# A minibinder against ribosomal protein L22e

The target is ribosomal protein L22e from Pucciniales, possibly a single domain of it: MTSKAAVSHKFFVDFKKPASDGVFDGPAFEKFLHDRIKVDGRAGQLGDKIKIQSEGVHKLSVSSTIPFSKRYLKYLTKKFLKKHQIRNYIRVIASSKNTYELRYFLVDEPDAEEEDDA

The starting design is a minibinder of 76 residues: MSEETEREVARIKEAYVQRAEKAKDEEETKRIIEEAEEDIIRFFEEKGLGKEAKSLTKEEILIIEAKVHVRRRRRQ

The site on the target consists largely of loops. V23, Y89 and the stretch from Y104 to V107 offer nonpolar surface, while K17, D21, H84, Q85 and D108 supply polar and charged groups. The binder meets it mainly through helix 3, with K13 of helix 1 lying near the target's K17.

None of these binders has been made or tested, and all structures and outcomes are computed. Each step makes one or two substitutions in the incumbent, the best design so far, and is judged against it.

## The binding face of helix 3

Step 1 changes V to I at position 70 of the binder, where the valine rests against target V23. Predicted affinity falls sharply, and valine stays. The variant has no reliable modelled placement on the target. Isoleucine is only a methylene larger, which suggests that there is very little spare room beside V23.

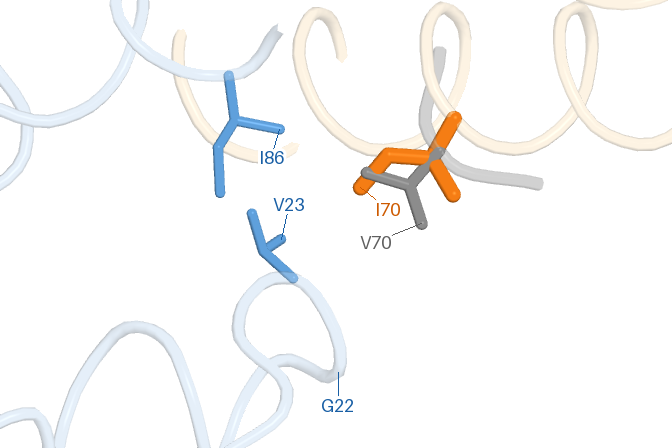
V to I at position 70, with the old side chain in gray, the new one in orange, and target G22, V23 and I86 in blue. Here and below, any dashes link polar atoms that lie close in one sampled model; only those that persist from model to model count as bonds in the text.

Step 2 changes E to Q at position 59, where the glutamate only grazes target K17, Y104 and L106. The modelled interface improves, and this design becomes the incumbent. Q59 hydrogen-bonds to the backbone of target F105 and lies against L106, while binder L62 gains contact with target V107. Glutamine keeps the shape of glutamate without the charge, so it probably pays less to give up water beside this largely nonpolar stretch.

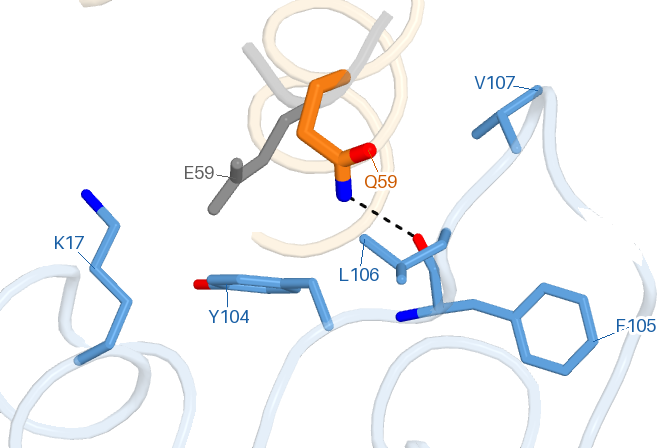
E to Q at position 59, with target K17, Y104, F105, L106 and V107.

## Between the target's acidic residues D21 and D108

Step 3 pairs S to F at position 55 with K to R at position 67. The serine brushes target D108, and the lysine lies against target D21. The pair scores below the incumbent and is dropped. F55 still hardly reaches D108, while R67 keeps the contact with D21 and adds a hydrogen bond to its backbone. An aromatic ring with little to cover may be the cost, but the two effects cannot be separated.

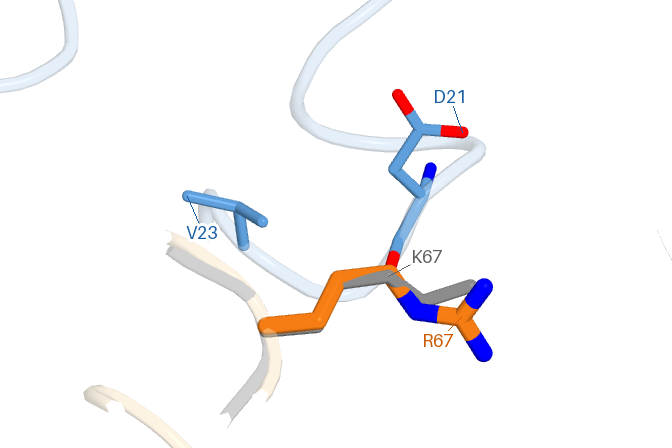
K to R at position 67, with target D21 and V23.

Step 4 combines K to Y at position 54 with L to R at position 62. The lysine has only a glancing contact with target D108, whereas the leucine nestles among target Y89, Y104, F105 and V107. Predicted binding is weaker, so neither is kept. Y54 finds no steady partner, and R62 retains only Y104. Binder K58 loses its salt bridge to D108, and Q59 its hydrogen bond to F105. A charged group probably suits this nonpolar cluster poorly, though position 54 may contribute.

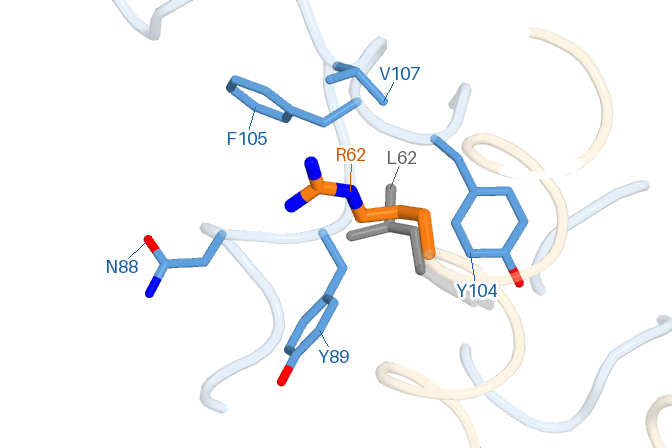
L to R at position 62, with target Y89, Y104, F105 and V107.

Step 5 changes K to I at position 54 and E to A at position 65. The old side chains merely skim target D108 and Y89, respectively. The variant is far inferior by the score and is discarded. I54 makes no lasting contact, and A65 remains at the fringe of Y89, yet the links from binder K58 to D108 and from Q59 to target F105 vanish again. Both steps that replace K54 lose these links, hinting at an indirect role for it, but neither tests it alone.

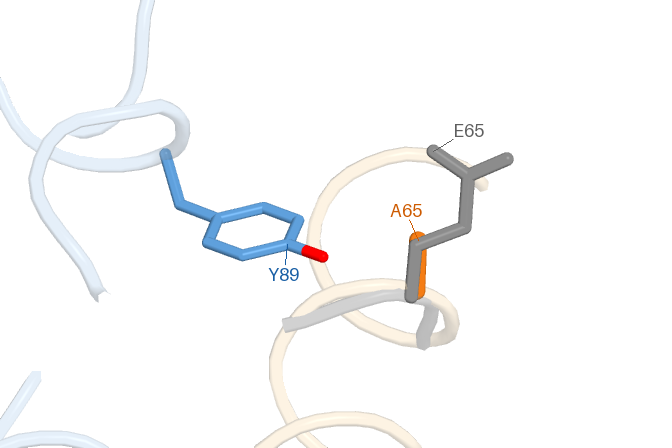
E to A at position 65, with target Y89.

Step 6 changes K to R at position 58. In the incumbent, this lysine leans on target V107 and forms the salt bridge with D108. Predicted affinity is essentially unchanged, and the lysine stays. Arginine makes the same contacts, so either long, positive side chain appears to serve.

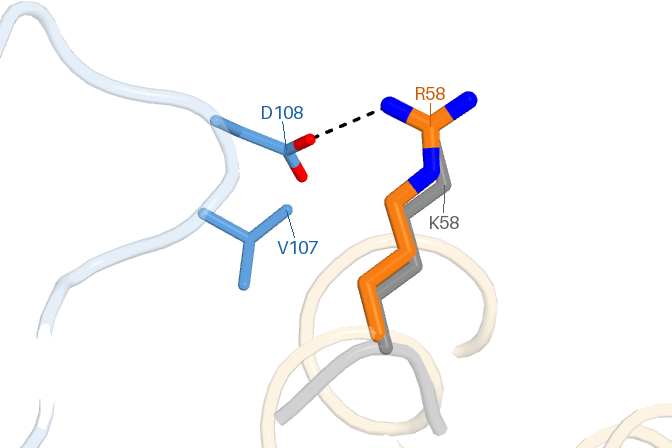
K to R at position 58, with target V107 and D108.

Step 7 introduces L to P at position 62 and K to E at position 67. The leucine sits in the target's cluster of Y89, Y104, F105 and V107, and the lysine meets target D21. The modelled interface deteriorates severely, and the incumbent stands. No dependable bound arrangement emerges. Either substitution could be responsible: proline lacks the backbone NH that helical hydrogen bonding needs, and glutamate brings a negative charge toward D21.

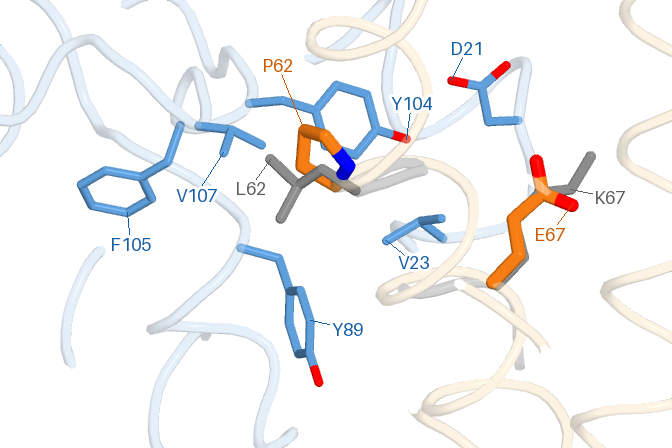
L to P at position 62 and K to E at position 67, with target D21, Y89, Y104, F105 and V107.

## Along the target's Y104 to D108 segment

Step 8 changes Q to I at position 59, where the glutamine bonds to the backbone of target F105 and touches L106. The variant scores about level with the incumbent, which keeps Q59. Isoleucine preserves the L106 contact but cannot make the hydrogen bond, and binder K58 and L62 both slip away from target V107. Since this costs so little, the gain in step 2 may owe more to removing a negative charge than to forming that bond.

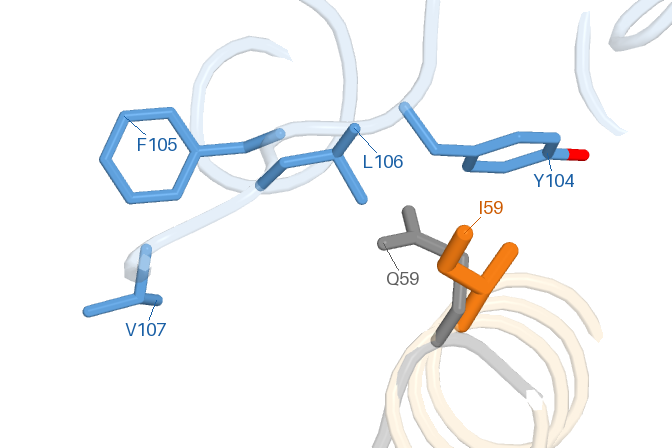
Q to I at position 59, with target Y104, F105, L106 and V107.

Step 9 alters two neighbours, L to I at position 62 and I to W at position 63. L62 occupies the nonpolar cluster, and I63 lies against target D21 and Y104. Predicted binding is much weaker, and both are rejected. The binder can no longer be placed on the target with confidence. Tryptophan may be too bulky for its space, or isoleucine, which branches close to the backbone, may fit the cluster poorly.

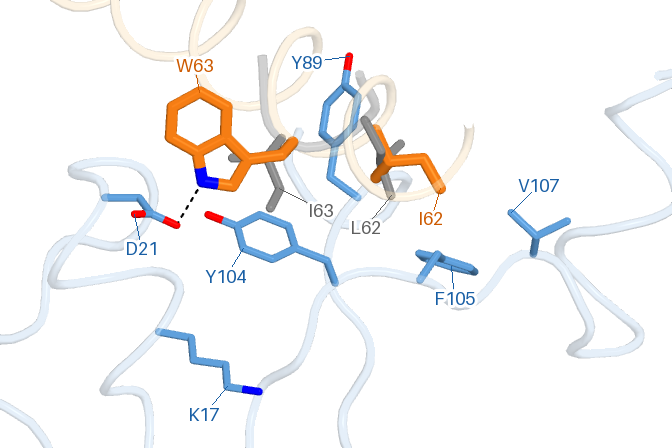
L to I at position 62 and I to W at position 63, with target D21, Y89, Y104, F105 and V107.

Step 10 changes S to D at position 55 and E to Q at position 65, two residues that scarcely reach target D108 and Y89, respectively. Predicted affinity holds about steady, and the incumbent is retained. D55 has no persistent contact, Q65 still only skims Y89, and binder L62 loses touch with target V107. These peripheral positions seem to tolerate this pair of polar replacements, though opposing effects could be cancelling.

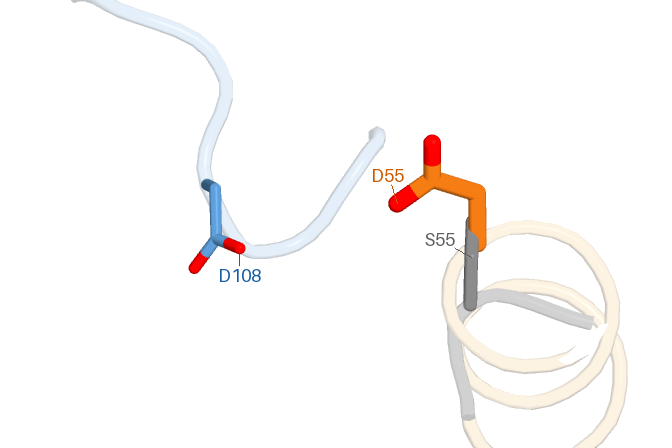
S to D at position 55, with target D108.

Step 11 joins S to R at position 55 with L to F at position 62. The serine is at the edge of target D108, and the leucine contacts target Y89, Y104, F105 and V107. This design is superior by the score, and both substitutions are carried forward. R55 now rests against D108, F62 keeps all the leucine's partners, and binder Q59 gains a hydrogen bond to the backbone of V107. A positive charge beside an aspartate and a phenyl ring among aromatics are both plausible gains, and their shares are unknown.

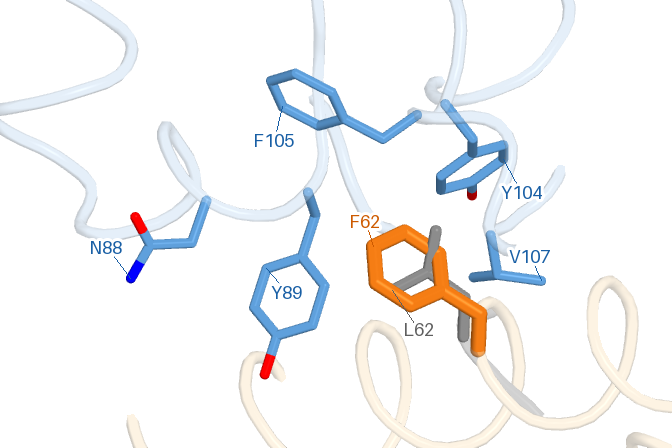
L to F at position 62, with target Y89, Y104, F105 and V107.

## The polar contacts near target D21 and Q85, and the cluster beside them

Step 12 changes K to R at position 67 and R to E at position 74. In the incumbent, K67 touches target D21 and R74 hydrogen-bonds to the backbone of target G22. Predicted affinity falls steeply, so the pair is dropped. R67 again bonds to the backbone of D21, but E74 has no stable contact, and binder R73 loses its hydrogen bond to target Q85. The charge reversal at 74 may loosen this end of the helix, although R67 also features in the loss at step 3 and may share the blame.

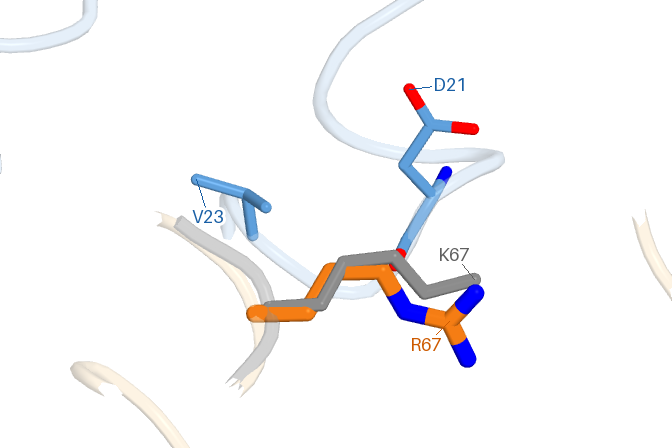
K to R at position 67, shown beside target D21 and V23.

Step 13 changes R to K at position 73. The arginine lies along target H84 and Q85 and hydrogen-bonds to the latter. Predicted binding is about as strong as before, and R73 remains. Lysine keeps only the packing against Q85, which suggests that the hydrogen bond and the H84 contact add little.

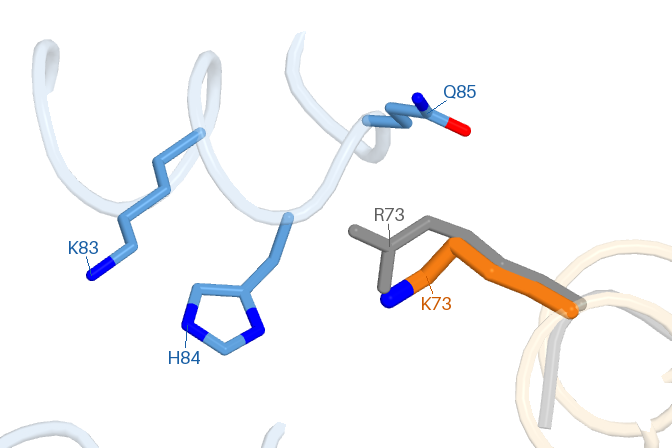
R to K at position 73, with target K83, H84 and Q85.

Step 14 changes F to V at position 62, where the ring contacts target Y89, Y104, F105 and V107. The modelled interface deteriorates, and phenylalanine is kept. Valine reaches only Y104. Binder H69 gains contact with target Q85, but Q59 loses its bonds to the backbone of F105 and V107. Nonpolar character alone appears insufficient at 62, and the side chain probably needs enough reach to span the cluster.

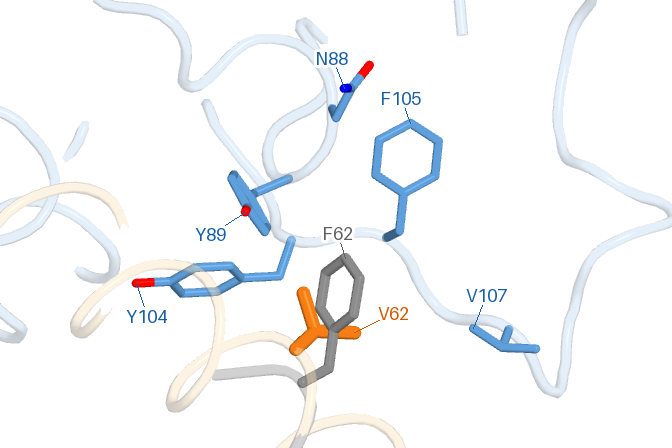
F to V at position 62, with target Y89, Y104, F105 and V107.

Step 15 combines K to R at position 13 with K to Q at position 67. K13, on helix 1, sits near the like charge of target K17, and K67 rests on target D21. Predicted affinity rises, making this the new incumbent. R13 is still close to K17 but forms a salt bridge with D21, while Q67 touches D21 and hydrogen-bonds to its backbone. The salt bridge is an attractive explanation, since R67 also bonds to that backbone in two losing designs, but neither substitution is tested alone.

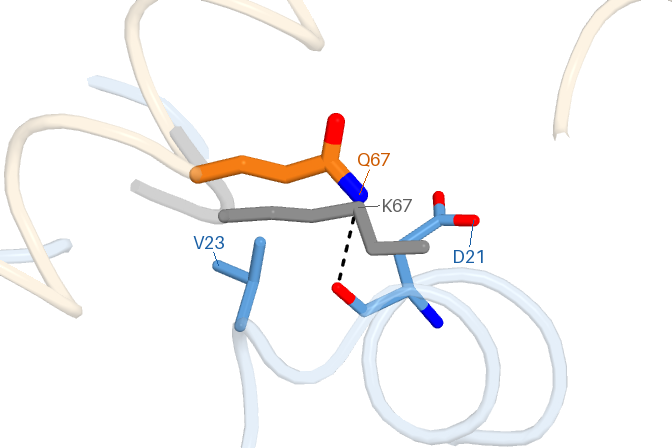
K to Q at position 67, with target D21 and V23.

## Around target Y89 and Y104

Step 16 changes F to Y at position 62, adding a hydroxyl to the ring that sits among target Y89, Y104, F105 and V107. The variant scores far below the incumbent and is set aside. It yields no trustworthy model of the complex. The hydroxyl may clash or be buried without a hydrogen-bonding partner. Taken with the valine result, this suggests narrow limits on size and polarity here.

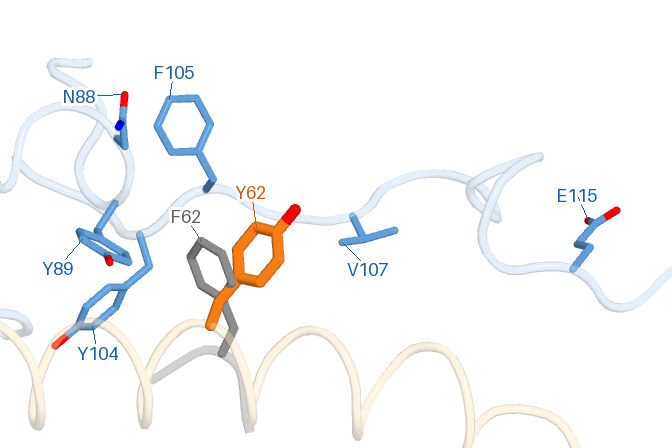
F to Y at position 62, with target N88, Y89, Y104, F105, V107 and E115.

Step 17 changes A to N at position 66, where the alanine's methyl group tucks against target V23 and Y89. Predicted binding is far weaker, and alanine stays. The binder's placement becomes uncertain, so no new contacts can be described. A larger, polar amide probably fits badly where the helix passes so close to nonpolar surface.

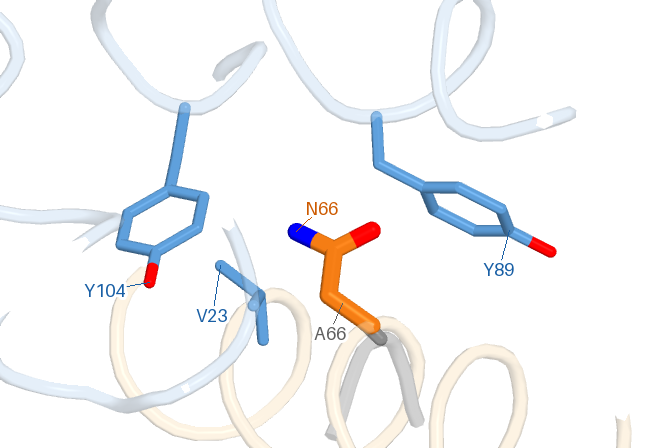
A to N at position 66, with target V23, Y89 and Y104.

Step 18 changes A to S at position 66, the same alanine that meets target V23 and Y89. The result is markedly inferior by the score, and A66 is again retained. Serine still touches both residues, so the contacts alone do not explain the loss. The likely cost is burying a hydroxyl against nonpolar groups, a penalty on polarity that would apply to asparagine too.

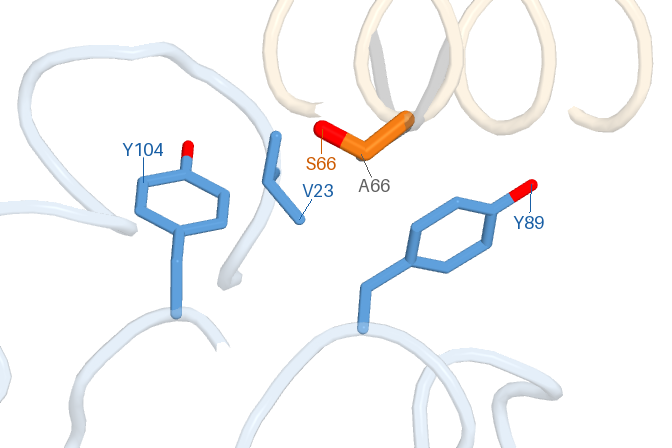
A to S at position 66, with target V23, Y89 and Y104.

Step 19 changes Q to E at position 59. The glutamine at this stage bonds to the backbone of target F105 and V107 and lies against L106. Predicted affinity falls, and Q59 is kept. Glutamate only grazes V107, and binder F62 loses its contact with that residue, although binder I63 gains one with target D21. A carboxylate cannot donate hydrogen bonds, but neither can the isoleucine side chain tolerated in step 8, so the charge is the likelier problem.

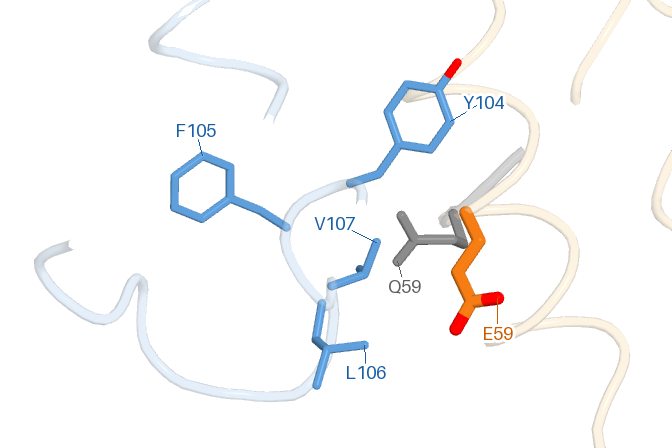
Q to E at position 59, with target Y104, F105, L106 and V107.

## The interface as a whole

The best design overall is the incumbent from step 15: MSEETEREVARIREAYVQRAEKAKDEEETKRIIEEAEEDIIRFFEEKGLGKEAKRLTKQEIFIIEAQVHVRRRRRQ

It carries K to R at position 13, S to R at position 55, E to Q at position 59, L to F at position 62 and K to Q at position 67. It scores far above the starting design, and its interface is predicted with confidence.

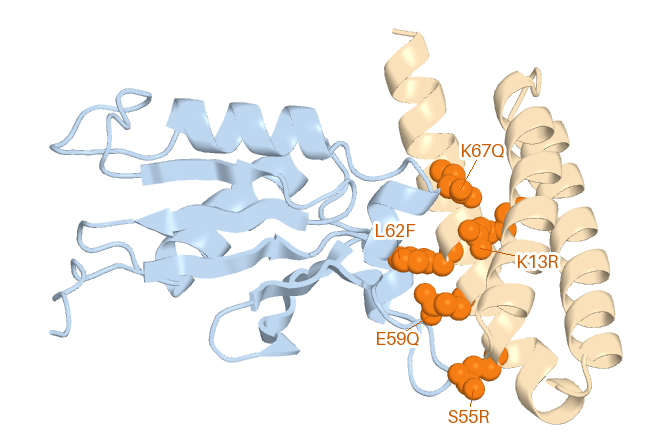
The final complex, with the target in pale blue, the binder in pale orange, and the side chains that differ from the start as orange spheres.

The predictions favor a helix with a closely fitted nonpolar centre. Binder position 62 does best in the designs with phenylalanine against target Y89, Y104, F105 and V107, and leucine also serves. Alanine at 66 and valine at 70 suit the surface around target V23, while isoleucine at 63 covers Y104.

Around that centre, they favor an uncharged residue at binder position 59, either glutamine or isoleucine, and accept lysine or arginine at 58 and 73. Arginine at 55, near target D108, is favored together with F62, as is the pairing of R13 and Q67 at target D21. Binder H69 and R74 bond to the backbone of target Q85 and G22, respectively, though H69 is never varied and R74 never alone.

The clearest things to avoid in the binder are a polar residue at 66, isoleucine at 70, valine or tyrosine at 62, and glutamate at 59. On the weaker evidence of paired substitutions, the predictions also disfavor proline, arginine or isoleucine at 62, tryptophan at 63, arginine at 67, glutamate at 67 or 74, and a bulky uncharged residue in place of K54.